Tuning a nanobody against PhoP from Syntrophus

An asparagine near the start of a helix was the landmark of this site, with leucines and an isoleucine following it along the helix and charged residues around the edges. The target was the alkaline phosphatase synthesis transcriptional regulatory protein PhoP from Syntrophus, possibly just one domain of it, and the binder was a 112-residue nanobody. All structures here were computed, and every change in binding is a prediction rather than a measurement.

Target sequence: MTQTGKLILVVDDDPNLRLLLAINLEKAGFKTLEASNGVKALQLLQDHKQDPVPDLIVTDAVMPLLDGYGLIREVRSEPAFSRIPLILLTGNDGGQPVENAIRPDSYQKKPFIFSDLLAKVENLLARV

Starting nanobody: EVQLVESGGGLVQAGGSLRLSCVASGIDISMHLMAWYRQPPGNERDWVATIFEGRTAYADSVKGRFTVSRDNAKNTLYLQMNSLEPEDTATYYCWDGHNRIWGQGTLVTVSS

In silico complex, binder last:
């Protein structure tokens, strides 16, 4: 079942992957916001403090300025955003030992099929 | 054989306009993510614009001046370039993101 109307923030410096993910998530019934790096993602979160805060964040691990792990740290440190589920897109096996402050709720290894990412999105959004 | 062939490049004065074309053969690009990239002399290839399923995205340096579009009946991708600046001088490449195929490039030179 879809969780229609949920807002997903997609953060990736690759404009092609970012657009492809946004369109496919919208086809699945979600709304999307896009940011090209972690700094812009934080700016969007702060600008939307009373507006719909994203229900989930998908972020690339490697990005200029503020990378995906840095973004997780900032989101976790802010009470208004700390409970937003995060999925980390990574080219690695997802670096096993990470501290809790930068641990995503799930990760997606690249390359991937969109349906695998969608399943993770739906699973995280279905929890309480 | 699968090919992307760019055309429409040339020498233009600053402030001028050009329209680039990318004709695909051997593949149907109508449902593909298609992009334009450019490589300034002596530099790396930079993303310019993307079109996918009616949605477009642009690099900040070209927003408001360039427009990407496609004509599915002609299997052709376009880049309309307005208000050209000397910094837009580059070889422009068409890219099919689904097949990961590049065109040969077309040179645009913007003189001051």
């Amino acid at each position: 079942m879809t969780q229609t109307g949920k807002l997903i923030l997609v953060v990736d410096d690759d404009p092609n992957l970012r657009l492809l993910l946004a369109i496919n998530l919208e086809k699945a019934g979600f709304k999307t916001l896009e940011a090209s790096n972690g700094v812009k993602a934080l700016q969007l979160l702060q600008d939307h403090k009373q507006d719909p805060v994203p229900d989930l964040i998908v972020t690339d691990a490697v990005m200029p300025l503020l990378d995906g792990y840095g973004l997780i740290r900032e989101v976790r440190s802010e009470p208004a955003f700390s409970r937003i589920p995060l999925i980390l897109l990574t080219g690695n096996d997802g670096g096993q030992p990470v501290e809790n402050a930068i641990r995503p709720d799930s990760y997606q290894k690249k390359p991937f099929i969109f349906s695998d990412l969608l399943a993770k999105v739906e699973n995280l959004l279905a929890r309480v | 054989e699968v090919q992307l062939v760019e055309s429409g490049g040339g020498l233009v004065q600053a402030g001028g306009s050009l329209r680039l074309s990318c004709v695909a053969s051997g593949i149907d690009i109508s449902m593909h993510l298609m992009a334009w990239y450019r490589q300034p002399p002596g530099n790396e290839r930079d993303w310019v614009a993307t079109i996918f399923e009616g949605r477009t995205a642009y690099a900040d340096s070209v927003k408001g001046r360039f427009t990407v579009s496609r004509d599915n009946a002609k299997n052709t991708l376009y880049l309309q370039m307005n208000s050209l600046e000397p910094e837009d001088t580059a070889t422009y490449y068409c890219w099919d993101g689904h097949n990961r195929i590049w065109g040969q490039g077309t040179l645009v030179t913007v003189s001051s």

Numbering runs sequentially along each chain, not by an antibody scheme. In the starting model, the target's Asn16 formed hydrogen bonds with the nanobody's Tyr37 and Thr50 and lay against its Leu33 and Trp95. Framework Trp47 rested on the target's Pro15, while Leu33 of CDR1 and Phe52, Glu53 and Arg55 of CDR2 together covered the target's Leu19, Leu20 and Ile23. Salt bridges linked the nanobody's Glu53 to Lys27, its Arg55 to Glu26 and Glu34, and its Asp60 to Lys40.

Each step below made one mutation in the template, meaning the best design up to that point, and was judged against it.

1. F52Y, in CDR2, left predicted binding about the same. The nanobody's Phe52 lay against the target's Leu20 and Ile23, and tyrosine did likewise. The ring apparently supplied the useful hydrophobic surface, with the added hydroxyl neither helping nor interfering. The template kept Phe52.

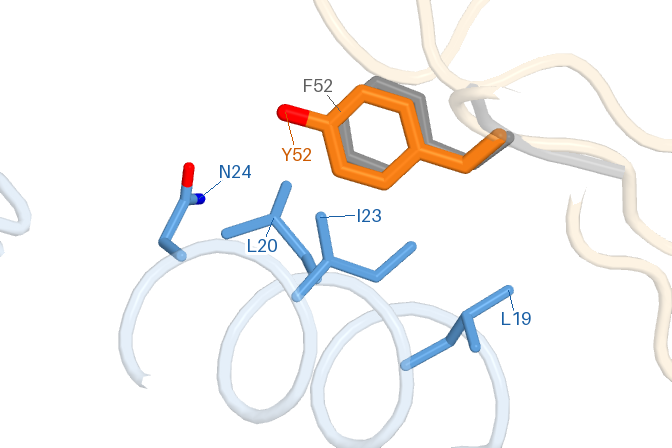
F52Y beside the target's Leu19, Leu20, Ile23 and Asn24, with the old side chain in gray, the new one in orange and target residues in blue. In every panel, a dashed line is a polar contact in that particular model; the text counts only contacts that most of the models share.

2. L33E, in CDR1, was strongly disfavored by the calculation. Leucine had nestled against the target's Asn16 and Leu20, whereas the glutamate variant could not be placed reliably on the target. A carboxylate is costly to strip of water, and pressing one against a leucine would offer little in return, which is the likely explanation. Leu33 stayed.

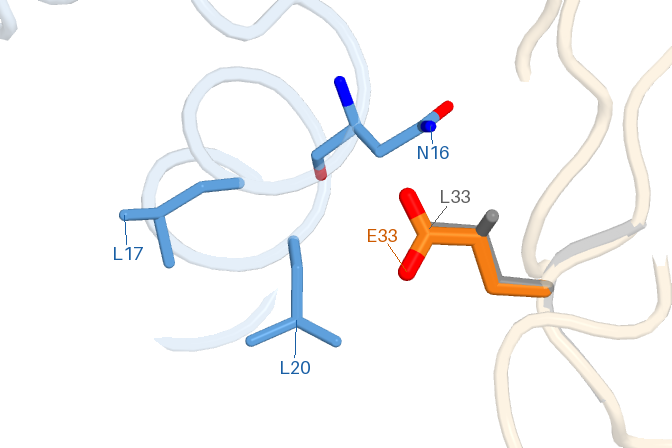
L33E overlaid on the template's pose, near the target's Asn16, Leu17 and Leu20.

3. A57R, in CDR2, was predicted to bind better. The small alanine had made no consistent contact, but arginine reached the target's Leu19 and formed a salt bridge with its Glu34. Arginine suits such a boundary between greasy and acidic surface, because its hydrocarbon stem can lie along a leucine while its charged tip meets a carboxylate. This variant became the template.

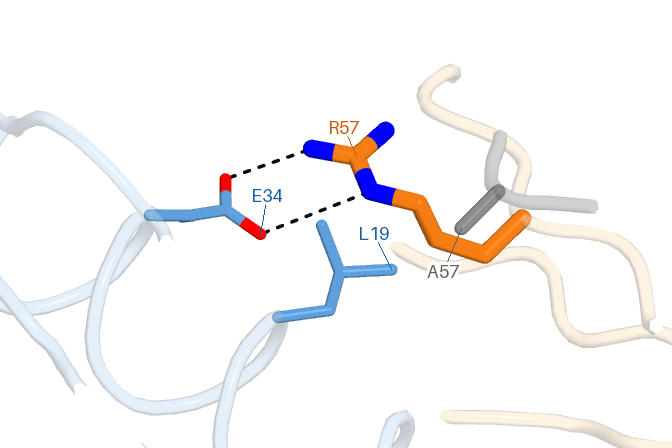
A57R with the target's Leu19 and Glu34.

4. With E53N, in CDR2, the nanobody was expected to be a weaker binder. Glu53 had both touched the target's Ile23 and paired with its Lys27. The shorter, neutral asparagine preserved the Ile23 contact but gave up the salt bridge, suggesting that the charge pair was the valuable part. The mutation was dropped.

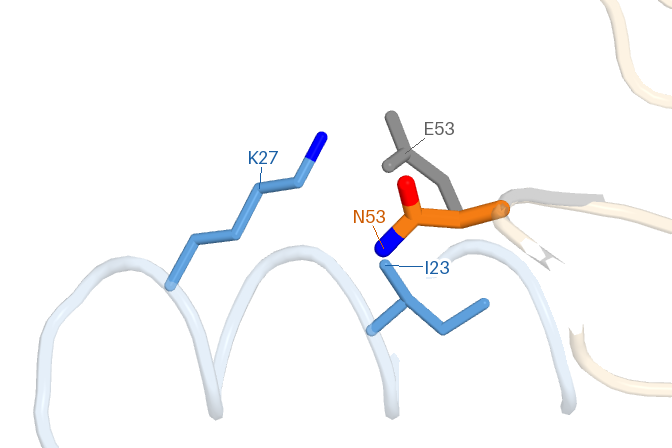
E53N with the target's Ile23 and Lys27.

5. T50Y, also in CDR2, was predicted to bind far worse. Threonine had been hydrogen bonded to the target's Asn16, and with tyrosine there was no trustworthy model of the complex. Both residues carry a hydroxyl, but tyrosine holds it much farther out on a rigid ring, so it probably lost the bond and crowded the center of the interface. Thr50 was retained.

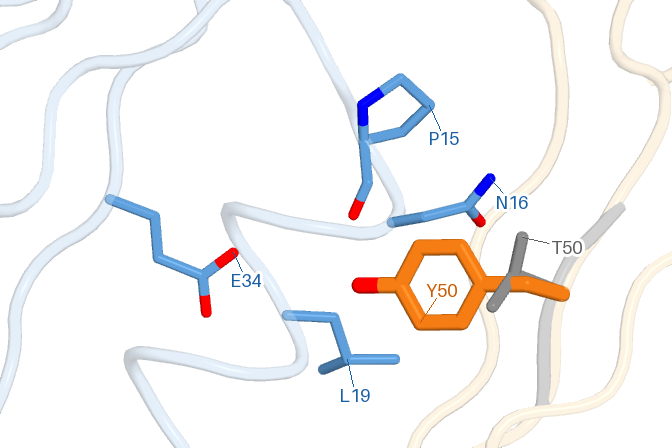
T50Y superimposed on the template's pose, among the target's Pro15, Asn16, Leu19 and Glu34.

6. The calculation heavily disfavored E53W. The glutamate's contacts with the target's Ile23 and Lys27 gave way to a complex too uncertain to interpret. Tryptophan removed the negative charge, as asparagine had, and its bulk may explain why it fared so much worse, even with a hydrophobic isoleucine nearby. Glu53 remained in the template.

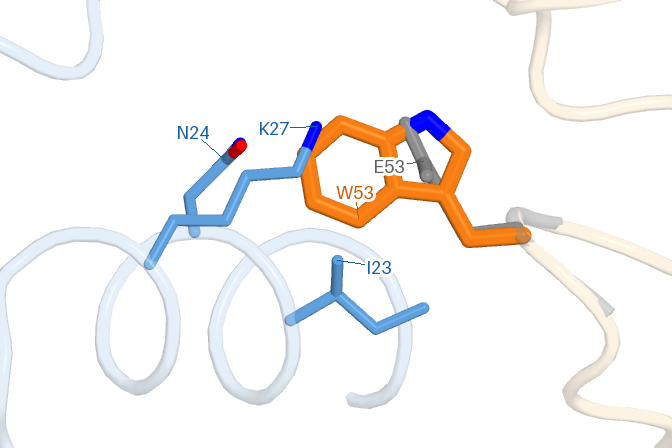
E53W placed on the template's pose, next to the target's Ile23, Asn24 and Lys27.

7. R57Y was expected to give a much weaker binder. Arginine had spanned the target's Leu19 and Glu34, while the tyrosine variant found no dependable binding position. Tyrosine cannot form a salt bridge here, and its stiff ring may have been unable to follow the path of the flexible arginine. The template was unchanged.

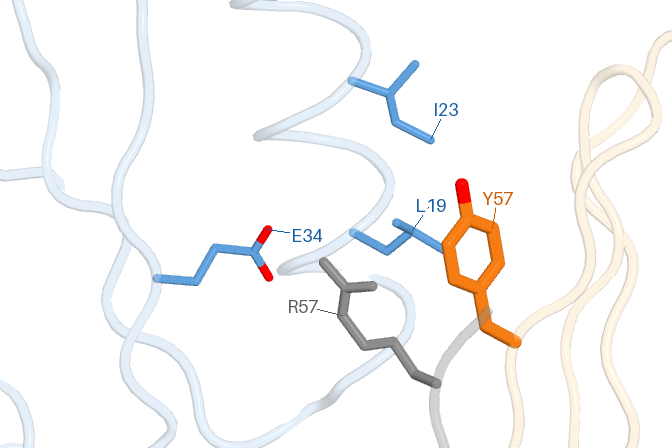
R57Y with the target's Leu19, Ile23 and Glu34.

8. R57H was predicted to bind worse. Histidine still touched the target's Leu19 and even made a hydrogen bond to Glu34, but that bond replaced arginine's salt bridge. Since histidine is mostly uncharged at neutral pH, the result suggested that this carboxylate was better served by a full positive charge. Arg57 was kept.

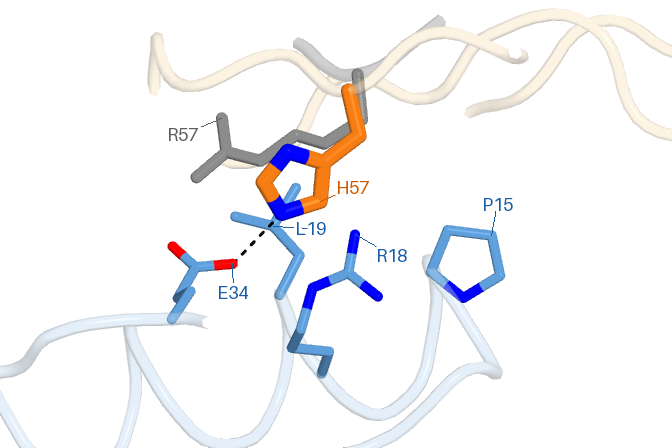
R57H with the target's Pro15, Arg18, Leu19 and Glu34.

9. F52Y, retried in the template carrying Arg57, again made no real difference to predicted binding. This time the phenylalanine contacted the target's Leu19 as well as Leu20 and Ile23, and tyrosine matched it. Either ring seemed adequate for this hydrophobic face of the helix, and Phe52 was left alone.

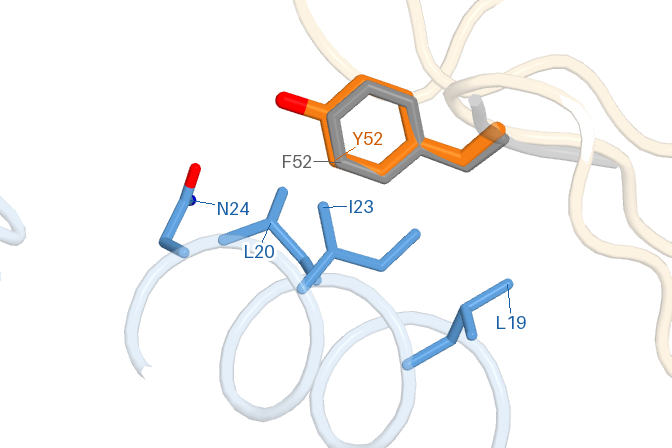
F52Y in the Arg57 template, alongside the target's Leu19, Leu20, Ile23 and Asn24.

10. H98F, in CDR3, was favored by the calculation. Histidine had only grazed the target's Leu20, and phenylalanine made no persistent contact at all. Elsewhere, the nanobody's Asp60 regained its salt bridge with the target's Lys40, which had lapsed since the starting model. The local contacts did not explain the gain, although a small shift in how the nanobody sat is possible. Phe98 was carried forward.

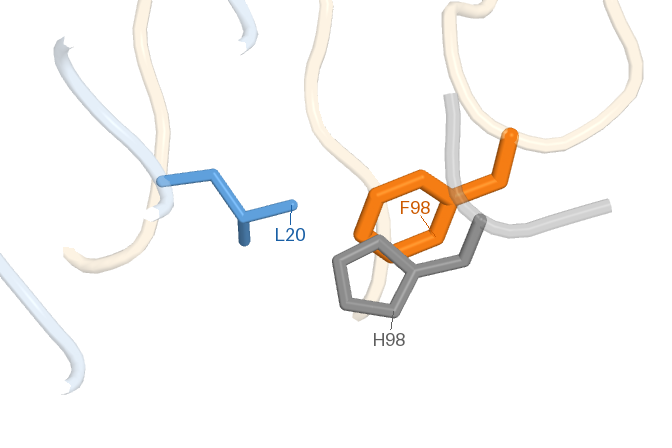
H98F near the target's Leu20.

11. T56R, in CDR2, was neutral in the calculation. Neither threonine nor arginine engaged the target in a sustained way. Although this position is next to Arg57 in the sequence, the added charge found no partner, so arginine's value evidently depended on where it was placed. The template kept Thr56.

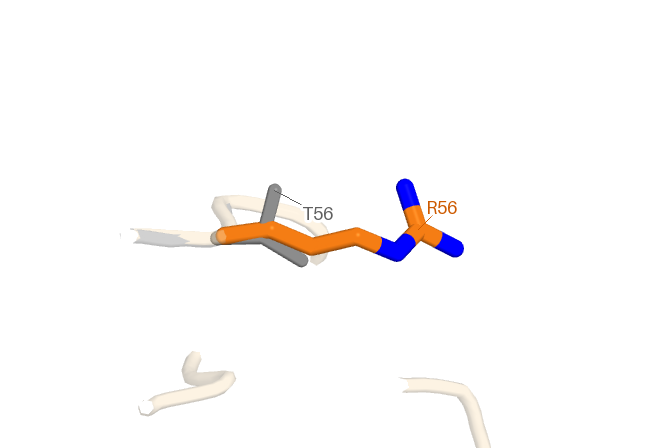
T56R, with no target residue close enough to be drawn.

12. W95L, in CDR3, was expected to bind about as well as the template. By this stage the tryptophan merely brushed the target's Asn16, and leucine did the same. Such a marginal contact apparently did not require the large indole ring. With nothing gained, Trp95 stayed.

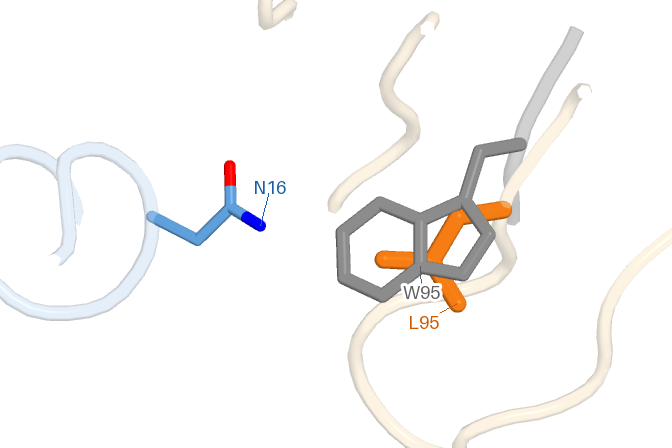
W95L near the target's Asn16.

13. G97F, in CDR3, was expected to make a stronger binder. Glycine, with no side chain, had held no lasting contact, whereas phenylalanine settled against the target's Asn16 and Leu17. The ring plausibly helped by covering hydrophobic surface that the nanobody had left unused. The predicted gain came even though the nanobody's Glu53 lost touch with Ile23 and its Asp60 lost the salt bridge to Lys40. Phe97 joined the template.

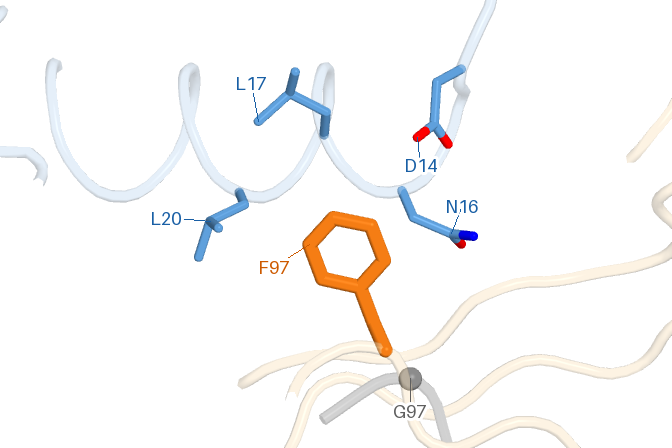
G97F with the target's Asp14, Asn16, Leu17 and Leu20.

14. L33E, repeated with both CDR3 phenylalanines present, was once more predicted to bind far worse. Leucine still sat against the target's Asn16 and Leu20, and glutamate again left the binding mode unresolved. The changes accumulated elsewhere did not make up for what was probably a charge in a largely nonpolar spot. Leu33 was preserved.

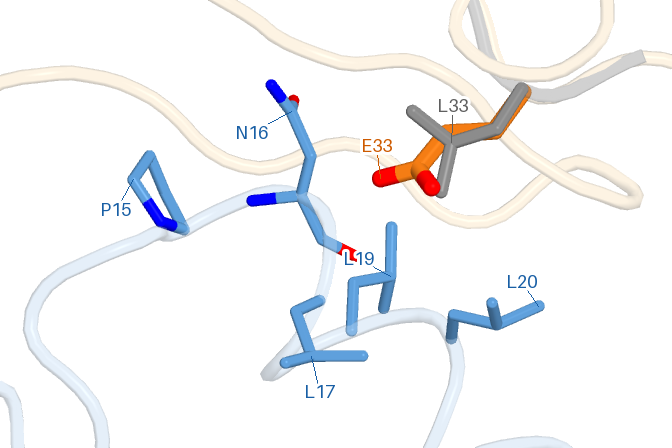
L33E overlaid on the pose of the updated template, among the target's Pro15, Asn16, Leu17, Leu19 and Leu20.

15. R57E was disfavored by the calculation. Glutamate maintained the contact with the target's Leu19, but put a negative charge close to Glu34 where arginine had supplied a positive one. The nanobody's Arg55 picked up a salt bridge to Glu34, which may have softened the repulsion without canceling the loss. The template retained Arg57.

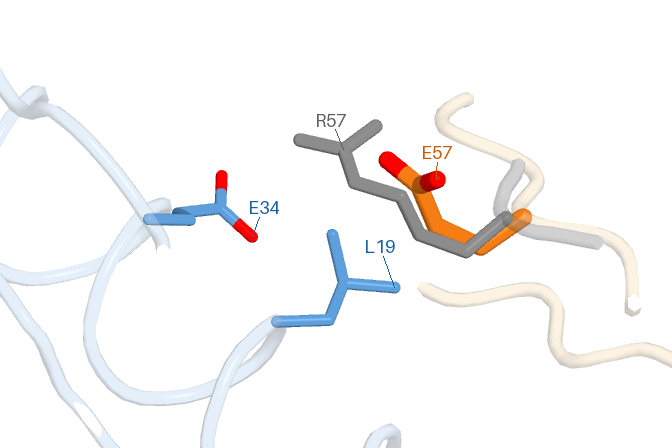
R57E with the target's Leu19 and Glu34.

16. For R57F, predicted binding was far worse. Phenylalanine lay against the target's Pro15 and Arg18, abandoning both Leu19 and the salt bridge to Glu34. Histidine and glutamate had stayed on Leu19 and lost less, while the larger rings of phenylalanine and tyrosine both did very badly, so shape probably mattered here along with charge. The mutation was discarded.

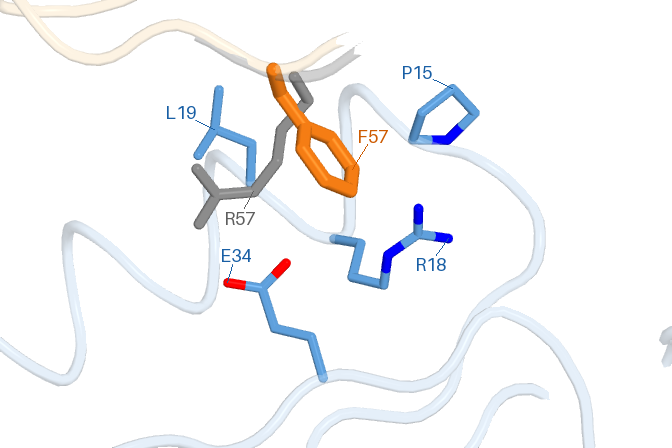
R57F with the target's Pro15, Arg18, Leu19 and Glu34.

17. A35S, in CDR1, produced no appreciable change in predicted binding. Alanine had made only glancing contact with the target's Asn16, and serine formed a hydrogen bond to it. A new hydroxyl must give up bonds to water before bonding to the target, so the exchange may simply have broken even. Ala35 remained.

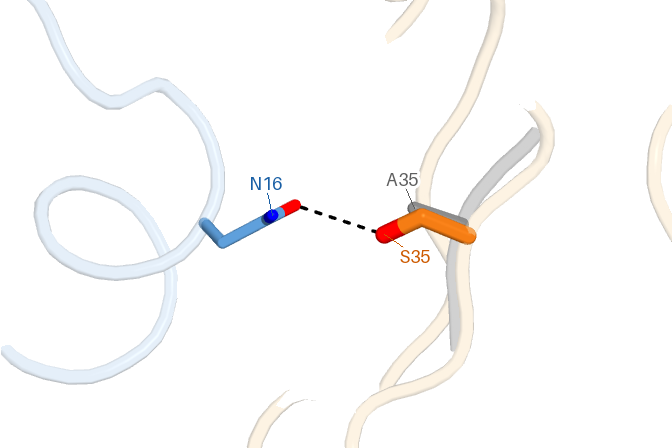
A35S beside the target's Asn16.

The best design overall was the template from step 13, carrying A57R, G97F and H98F. It was predicted to bind far better than the starting nanobody, and its interface was modelled with confidence. In that model Phe98 did rest against the target's Leu20, a contact not seen when it was introduced.

Final nanobody: EVQLVESGGGLVQAGGSLRLSCVASGIDISMHLMAWYRQPPGNERDWVATIFEGRTRYADSVKGRFTVSRDNAKNTLYLQMNSLEPEDTATYYCWDFFNRIWGQGTLVTVSS

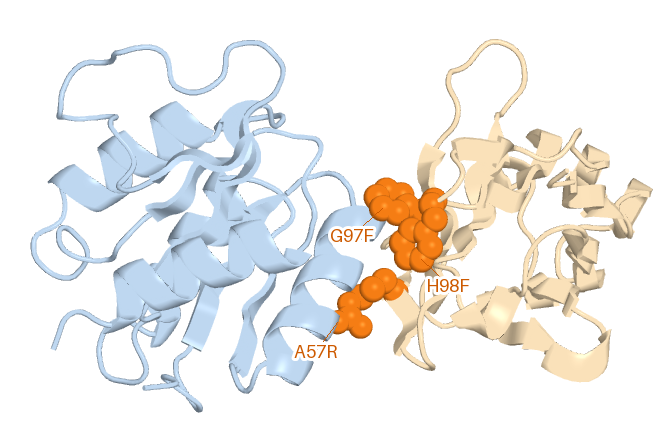
The whole final complex, with the target in pale blue, the nanobody in pale orange and the side chains that differ from the start as orange spheres.

For this target, the predictions favored a snug fit around Asn16 and hydrophobic cover along its helix. On the nanobody, that meant a compact hydrogen bonding threonine at 50, nonpolar leucine at 33, phenylalanine or tyrosine at 52 over the target's Leu20 and Ile23, and phenylalanines at 97 and 98 toward its Leu17 and Leu20. The nanobody's Tyr37 bonded to Asn16 and its Trp47 covered Pro15, though neither was varied.

At the edges, the predictions favored complementary charges on long, flexible side chains: the nanobody's Arg57 across Leu19 to Glu34, and its Glu53 facing Lys27. Its Arg55, also unvaried, paired with Glu26. The calculation disfavored an acid at nanobody position 33 or 57, the loss of charge at 53 or 57, and especially the large aromatic residues tried at 50, 53 and 57. Serine at 35, arginine at 56 and leucine at 95 were tolerated but brought no predicted benefit.